The target is a STAS domain-containing protein from Actinomycetospora.

Target sequence: MTATFETRALYGPPRPVLVISVIGEIDRTNDDELRRHLHRTAAQRGSESFREQYGCSEPATAVVVDLRGATFVAGNALAFLARERDGTGRPLRLVLGPRGVVRRALAAAGLESDVELYDDVADAVLAEVTPET

Starting nanobody, numbered sequentially along the chain: QVQLQESGGGLVQAGGSLRLSCAASGRTSILSSTGWYRQAPGKERELVATILKSDRIYYADSVRGRFTIARDNAKNTVYLQMNSLNPEDTAVYYCNAISVFIDIMRLVQYWGQGTQVTVSS

Co-folded model of the target and the binder:
Amino acid sequence: MTATFETRALYGPPRPVLVISVIGEIDRTNDDELRRHLHRTAAQRGSESFREQYGCSEPATAVVVDLRGATFVAGNALAFLARERDGTGRPLRLVLGPRGVVRRALAAAGLESDVELYDDVADAVLAEVTPET
Amino acid sequence: QVQLQESGGGLVQAGGSLRLSCAASGRTSILSSTGWYRQAPGKERELVATILKSDRIYYADSVRGRFTIARDNAKNTVYLQMNSLNPEDTAVYYCNAISVFIDIMRLVQYWGQGTQVTVSS
């Protein structure tokens, strides 16, 4: 099934985190849509008053891509995800199942060192208050 | 909804060790992480170590190899074992816990009152 994309913003210190959930298959028929969606989302900023209400002192927005619902991701889309950066300049934080087909495809493409991998969304969000080790 | 209580602080000679405890009470099942921050006089509070519900662990570079964080789920308690202490470790140490509420897209922090650690030369 062609993938659907859903974006939700999580507010809390130090910065907003945008979580993009992918459900379905990403292939040549929809990888341009994924790219456009990520670019629009990465450029997003919350309102100043909303950031202040939730203690978001940093203006740049972090991006998490939840791929646990993705059943297939084509190689071009994997390469794109590995090259993208969020508003902070960091690699995208990808949430994958521990033994999912997407994780194995990423490993087979030699892209694991180019991305930040997490087992669940909470871990990826918490990277904002727990810098990379 | 969650209360944190630190213990184990005190005065210790340089090179010595201390173990801090953070006991959590209330709705502790909602916690996504528990860890430690510290604040020395005149400095900003800094993260020391944290352990996530997933067992992922982070250490600040300044304490890596000297400090160890561990969780006892049966007691709802997180420990910070601090070895090879030096005067630069002198600070108030705060337990911190975080809940990530995905359904309402909020990150909420909880703080203890702090415990003083003083390392004398």

All structures and outcomes below come from computational prediction rather than measurement, and real binding may differ.

The first step combines S32->D in the binder's CDR1 with R106->D in CDR3, and the ranking is essentially unchanged. D32 settles against target A122, which the serine only grazed. D106 gives up the arginine's contact with target Y54 and merely brushes L10. Elsewhere, binder Q109 reaches target P13 while binder I98 leaves target V129. These gains and losses may offset each other. The starting design remains the incumbent.

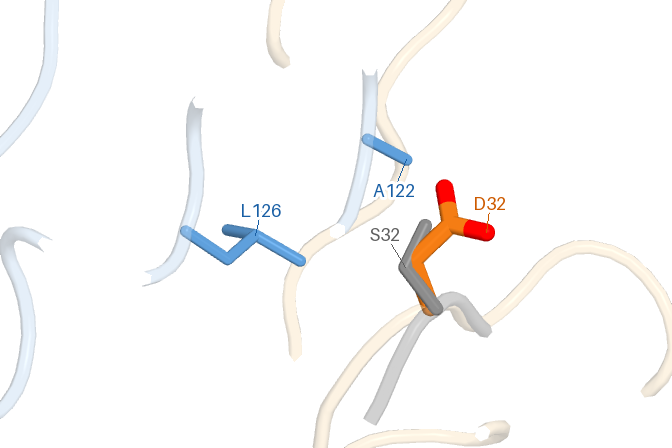
S32->D near target A122 and L126, with the old side chain in gray, the new one in orange and target residues in blue, as in all close-ups. Here and below, any dashes link polar atoms that lie close in one sampled model; the description keeps to bonds found in a majority of the models.

The next step makes the single replacement L107->M in CDR3, and the modelled interface improves. Like the leucine, M107 lies against target L10 and pairs its backbone with that of Y11, but it also reaches G12 and V125. The longer, flexible side chain probably fits better between the target's strand and helix. Binder S33, Y58 and V100 gain contacts too, while L47 and I98 lose some. This design becomes the incumbent.

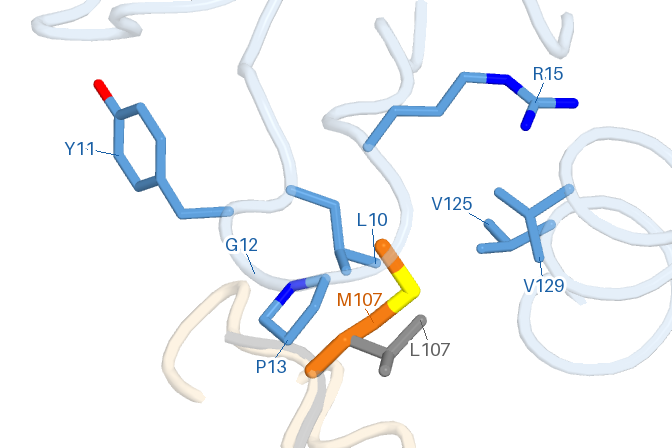
L107->M among target L10, Y11, G12, P13, V125 and V129.

With Y58->L in CDR2 and V100->W and M107->S in CDR3, the design ranks worse and binds in a different modelled pose. L58 meets target P14 and V129 in place of A127 and T130. W100 hydrogen-bonds to the backbone of target Y11 and keeps L126, but leaves L10 and A122, while S107 loses G12 and V125. The bulky tryptophan may not fit where the valine sat, although no replacement is tested alone. None is kept.

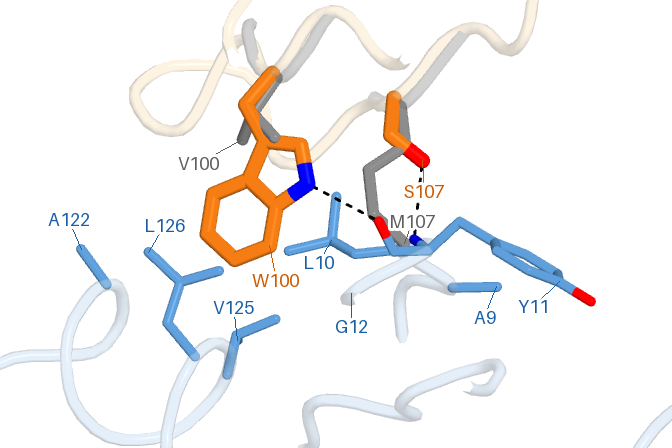
M107->S and V100->W near target L10, Y11, A122, V125 and L126, with the old binder laid onto the new pose.

Pairing T50->I in CDR2 with R106->L in CDR3 gives stronger predicted binding. The arginine in the incumbent rests on target Y11, whereas L106 touches both Y11 and Y54, plausibly because a compact nonpolar side chain suits these aromatic rings. I50 makes only light contact with target V129 and T130. Nearby, binder L47, Y58 and I98 pick up target T130, P131 and V129, respectively, although binder V100 and M107 lose L10. The gain belongs to the pair, and both replacements are carried forward.

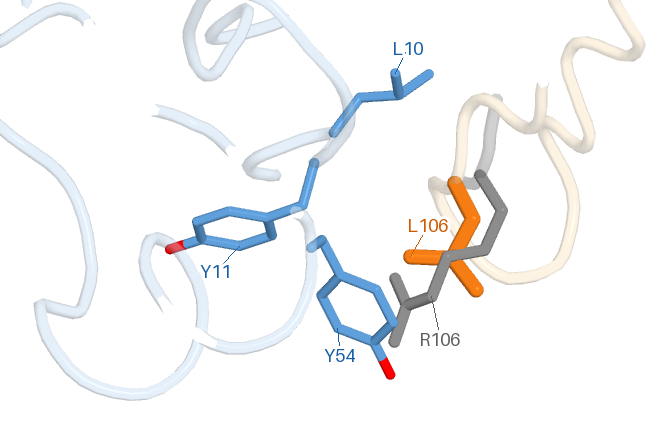
R106->L beside target L10, Y11 and Y54.

S33->Y in CDR1 together with Q109->F in CDR3 ranks far lower. In the incumbent, the small S33 sits against target L126, and Q109 lies at the fringe of the interface near target P13 and V129. The variant cannot be placed reliably on the target, so its contacts are unknown. An aromatic ring at position 33 might crowd the helix, but the phenylalanine could also be responsible. The incumbent stays.

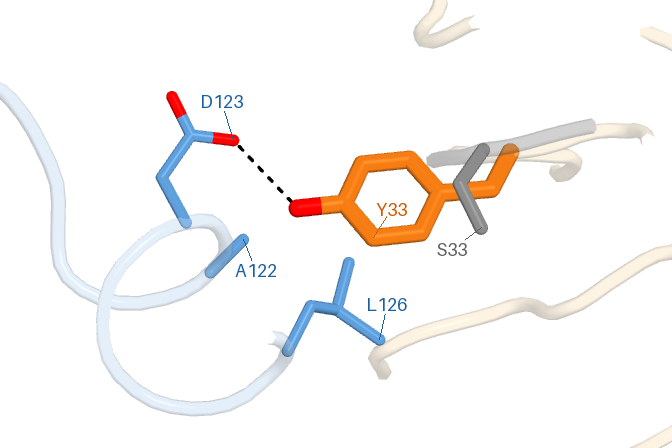
S33->Y near target A122, D123 and L126.

The modelled interface deteriorates sharply with L106->F alone in CDR3. The phenylalanine loses the leucine's contacts with target Y11 and Y54 and only skims L10. Binder M105 also loses its backbone hydrogen bond to target Y11, and binder S33 and V100 lose contact with target L126 and V125, respectively. Nonpolar character is evidently not enough here, and the rigid ring probably fits poorly enough to disturb the loop. L106 is retained.

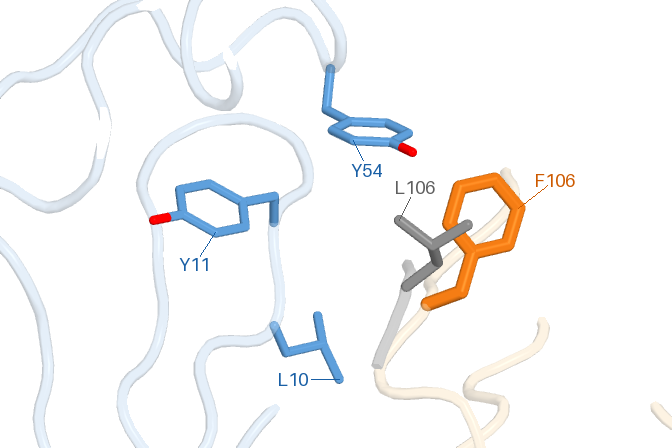
L106->F beside target L10, Y11 and Y54.

The following step introduces R56->Y in CDR2 with I98->P and M105->A in CDR3, and predicted binding is much weaker. No dependable binding arrangement emerges. Each original residue touches the target: R56 at Y118, I98 at L126 and V129, and M105 across R8, A9, L10 and V19. Alanine removes most of that last side chain, and proline may distort the base of the loop, but their effects cannot be separated from that of the tyrosine. All three are discarded.

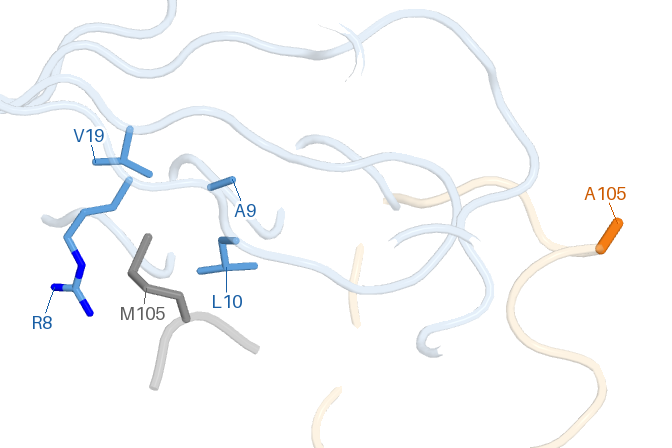
M105->A near target R8, A9, L10 and V19, with the variant laid onto the earlier design's pose.

A design carrying S32->N in CDR1, L52->N in CDR2 and I102->T in CDR3 ranks higher. Where the leucine simply lay against target D123, N52 forms a hydrogen bond with it and still touches L126. An amide is a natural partner for a carboxylate, so this is a plausible source of the gain, though it is not isolated. T102 preserves the contact with target V121, N32 lightly touches A122 and L126, and binder L47 loses target P131. All three replacements enter the incumbent.

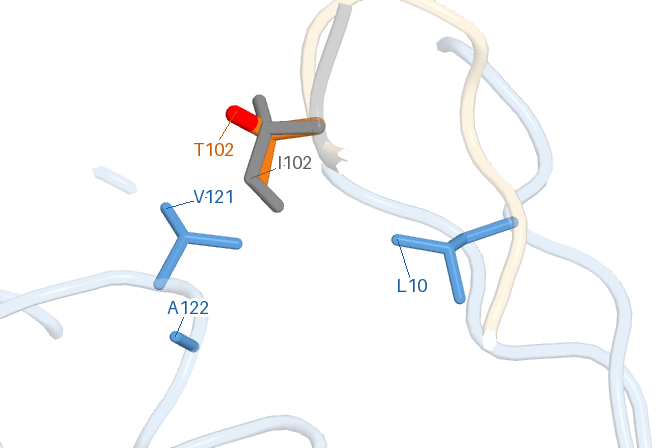
I102->T near target L10, V121 and A122.

Two CDR3 replacements, V100->S and D103->L, produce a far worse ranking and no trustworthy model of the complex. In the incumbent, V100 nestles against target A122, V125 and L126, a nonpolar helix face that a small polar serine would be expected to cover poorly. D103 hydrogen-bonds to target R8 through backbone, an interaction that may depend on the local loop shape. Either replacement could account for the decline, and neither is adopted.

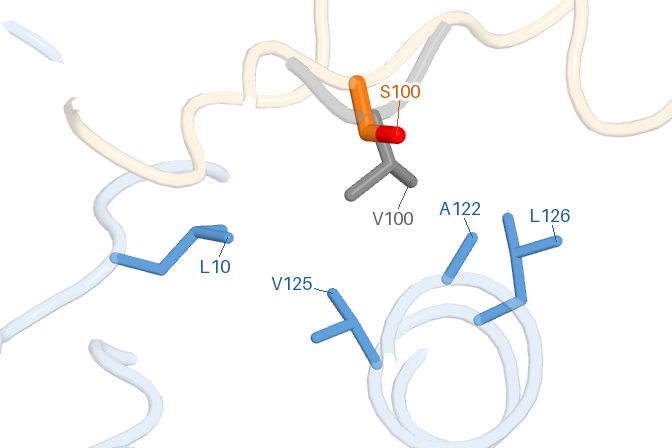
V100->S near target L10, A122, V125 and L126, with the variant laid onto the earlier design's pose.

Predicted binding is far weaker when the reversion N52->L in CDR2 accompanies M107->Q in CDR3. L52 keeps target L126 but cannot hydrogen-bond to D123. Q107 still bonds to the backbone of target Y11, yet lies against L10 and Y11 rather than G12 and P13. Binder S33 and L47 lose contacts, and the bond from binder D103 to target R8 disappears. Leucine at position 52 was tolerated in earlier designs, which casts some suspicion on the glutamine. The incumbent is unchanged.

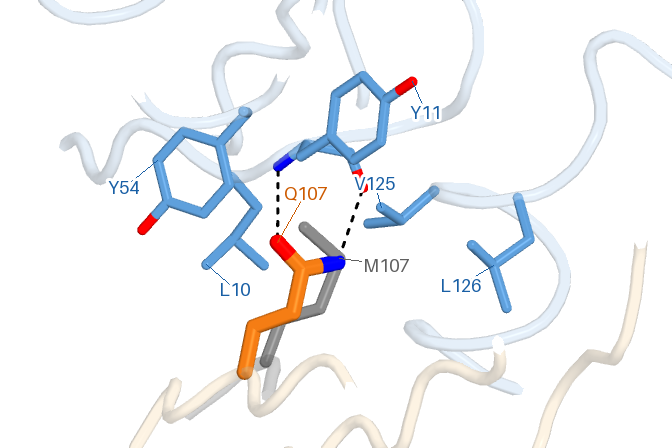
M107->Q among target L10, Y11, Y54, V125 and L126, with the old binder laid onto the new pose.

The combination of R56->K in CDR2 with D103->L and M105->N in CDR3 ranks much lower. Lysine keeps the charge of R56 but only brushes target L117 and Y118, where the arginine lay against Y118 and D123. L103 has no persistent contact with the target. N105 retains much of the methionine's footprint and adds a hydrogen bond to target R8, but no longer reaches V19. The new bond apparently does not compensate for these losses, and the set is dropped.

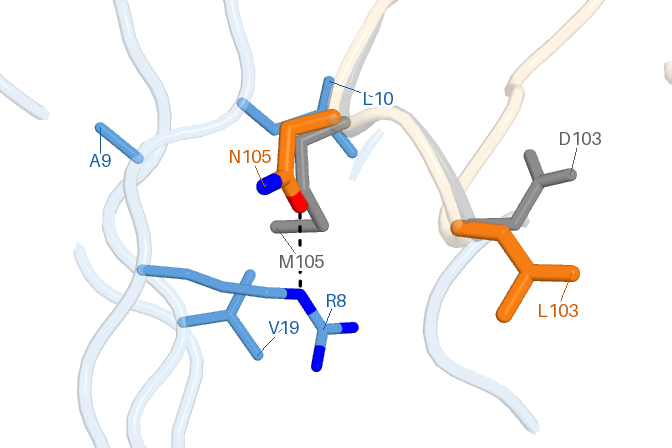
M105->N and D103->L near target R8, A9, L10 and V19.

After I50->T and R56->I, both in CDR2, the modelled interface deteriorates greatly. T50 loses the isoleucine's light contacts with target V129 and T130. I56 still touches target Y118 but not D123, whose negative charge presumably favors arginine. Binder Y58 and R64 now reach target T133, while binder I98 and V100 lose V129 and V125 on the helix. The contacts gained at the target's tail seem a poor exchange. The incumbent keeps I50 and R56.

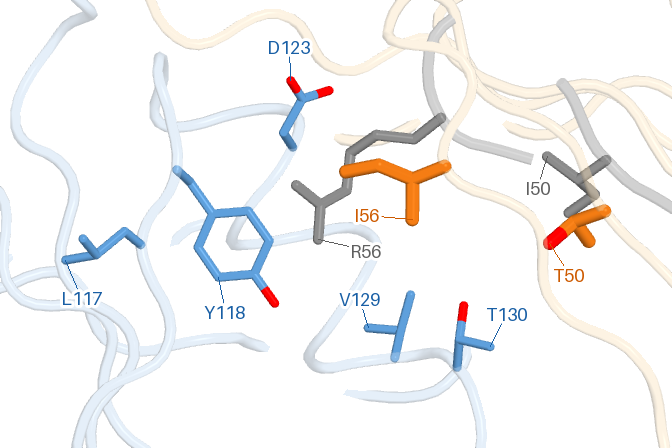
R56->I and I50->T near target L117, Y118, D123, V129 and T130.

In the next step, L106->R and M107->Q in CDR3 make the design rank far worse. R106 leaves target Y11 and Y54 and only grazes L10, while Q107 again trades G12 and P13 for L10 and Y11. The binder shifts, gaining a hydrogen bond from its framework Y37 to target Y11 but losing the one from its N52 to target D123. Both designs containing Q107 fare badly, which suggests that a polar side chain is unsuitable there, although it never appears alone. Neither replacement is retained.

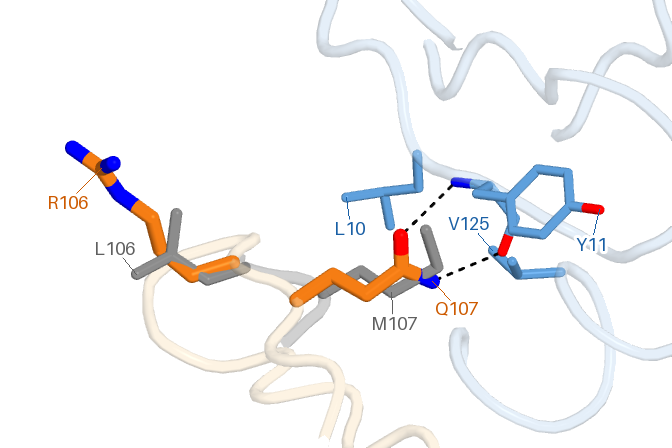
M107->Q and L106->R near target L10, Y11 and V125, with the old binder laid onto the new pose.

V100->K, made alone in CDR3, weakens predicted binding drastically. The model no longer finds a convincing placement for the binder. Lysine puts a long, charged side chain where valine meets target A122, V125 and L126, and burying that charge would probably be costly. Together with the earlier designs containing tryptophan or serine, this points to a preference for a compact nonpolar residue. V100 stays.

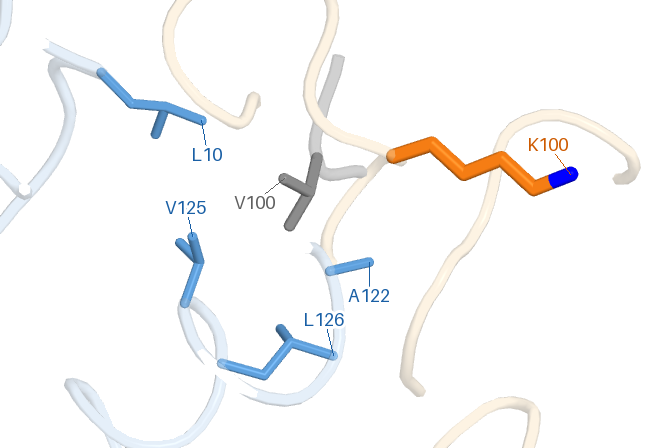
V100->K near target L10, A122, V125 and L126, with the variant laid onto the earlier design's pose.

With M105->S as the only replacement, the design ranks far lower. This CDR3 serine keeps the backbone pairing with target Y11 and adds a hydrogen bond to the backbone of A9, but gives up the methionine's packing across R8, A9, L10 and V19. Binder D103 also loses its bond to target R8, and binder M107 loses target P13. The long nonpolar side chain appears to anchor the loop in a way that an extra hydrogen bond cannot. The incumbent keeps M105.

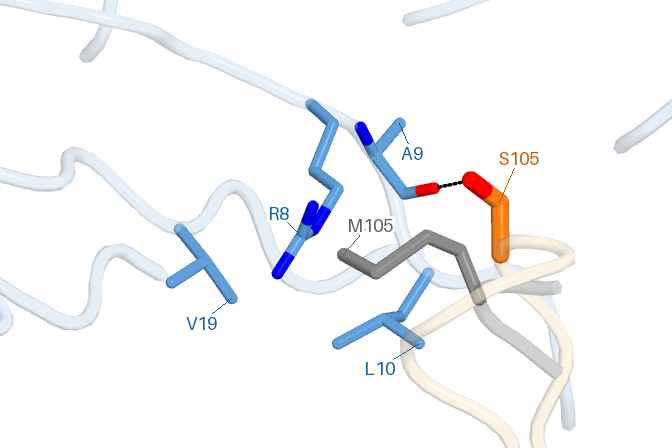
M105->S beside target R8, A9, L10 and V19.

The replacement T102->S in CDR3 causes a large deterioration of the modelled interface. Threonine rests on target V121, whereas serine, which lacks its methyl group, makes only glancing contact with V121 and R8. Isoleucine also reached V121 in earlier designs, so a branched side chain may help to cover this residue or steady the loop. The small change in contacts does not fully explain the size of the effect. T102 is retained.

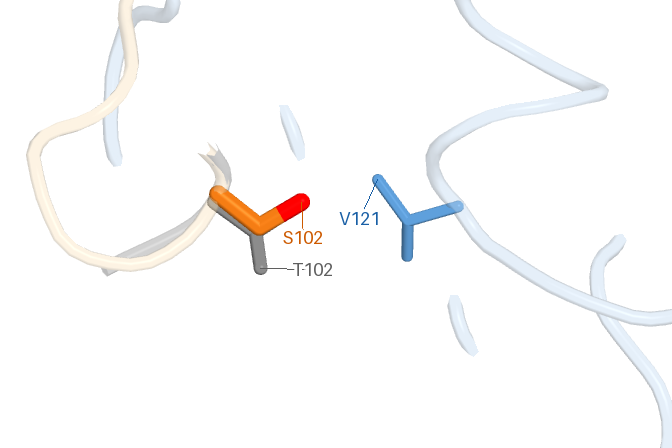
T102->S beside target V121.

The best design overall is the incumbent from step 8, carrying S32->N, T50->I, L52->N, I102->T, R106->L and L107->M. It ranks far better than the start, and its predicted interface is moderately confident.

Final sequence: QVQLQESGGGLVQAGGSLRLSCAASGRTSILNSTGWYRQAPGKERELVAIINKSDRIYYADSVRGRFTIARDNAKNTVYLQMNSLNPEDTAVYYCNAISVFTDIMLMVQYWGQGTQVTVSS

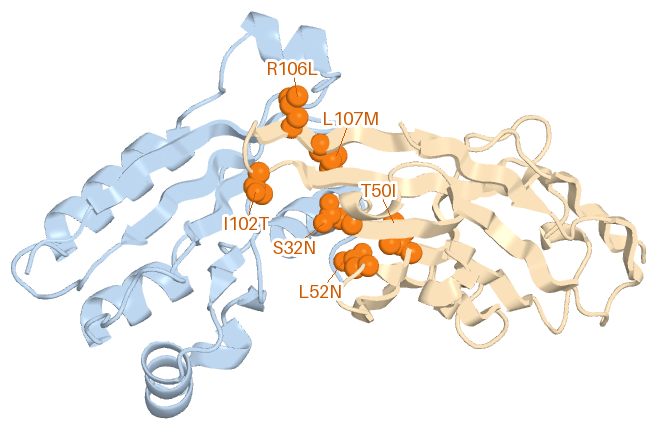
The whole final complex, with the target in pale blue, the binder in pale orange and side chains that differ from the start as orange spheres.

For this target, the predictions favor a CDR3 that pairs its backbone with the strand at target Y11 and covers the neighboring surface with nonpolar side chains. Single replacements give the clearest support for binder M105 across target R8 to L10 and V19, L106 against Y11 and Y54, and M107 beside G12 and P13. They also favor a compact nonpolar V100 on target A122, V125 and L126, and a branched residue such as T102 on target V121.

Support for the other positions comes from combined replacements or contacts alone. Binder N52, S54 and R56 offer polar partners to target D123, with R56 also covering Y118. Binder D103 bonds to target R8 through backbone, S33 and I98 lie against target L126, and L47 and Y58 meet the target's tail around T130.

The predictions disfavor lysine at binder position 100, serine at 102 or 105 and phenylalanine at 106. Less certainly, they disfavor polar residues at 107 and the loss of R56 or D103. A new hydrogen bond is predicted to be most useful when it preserves the existing packing.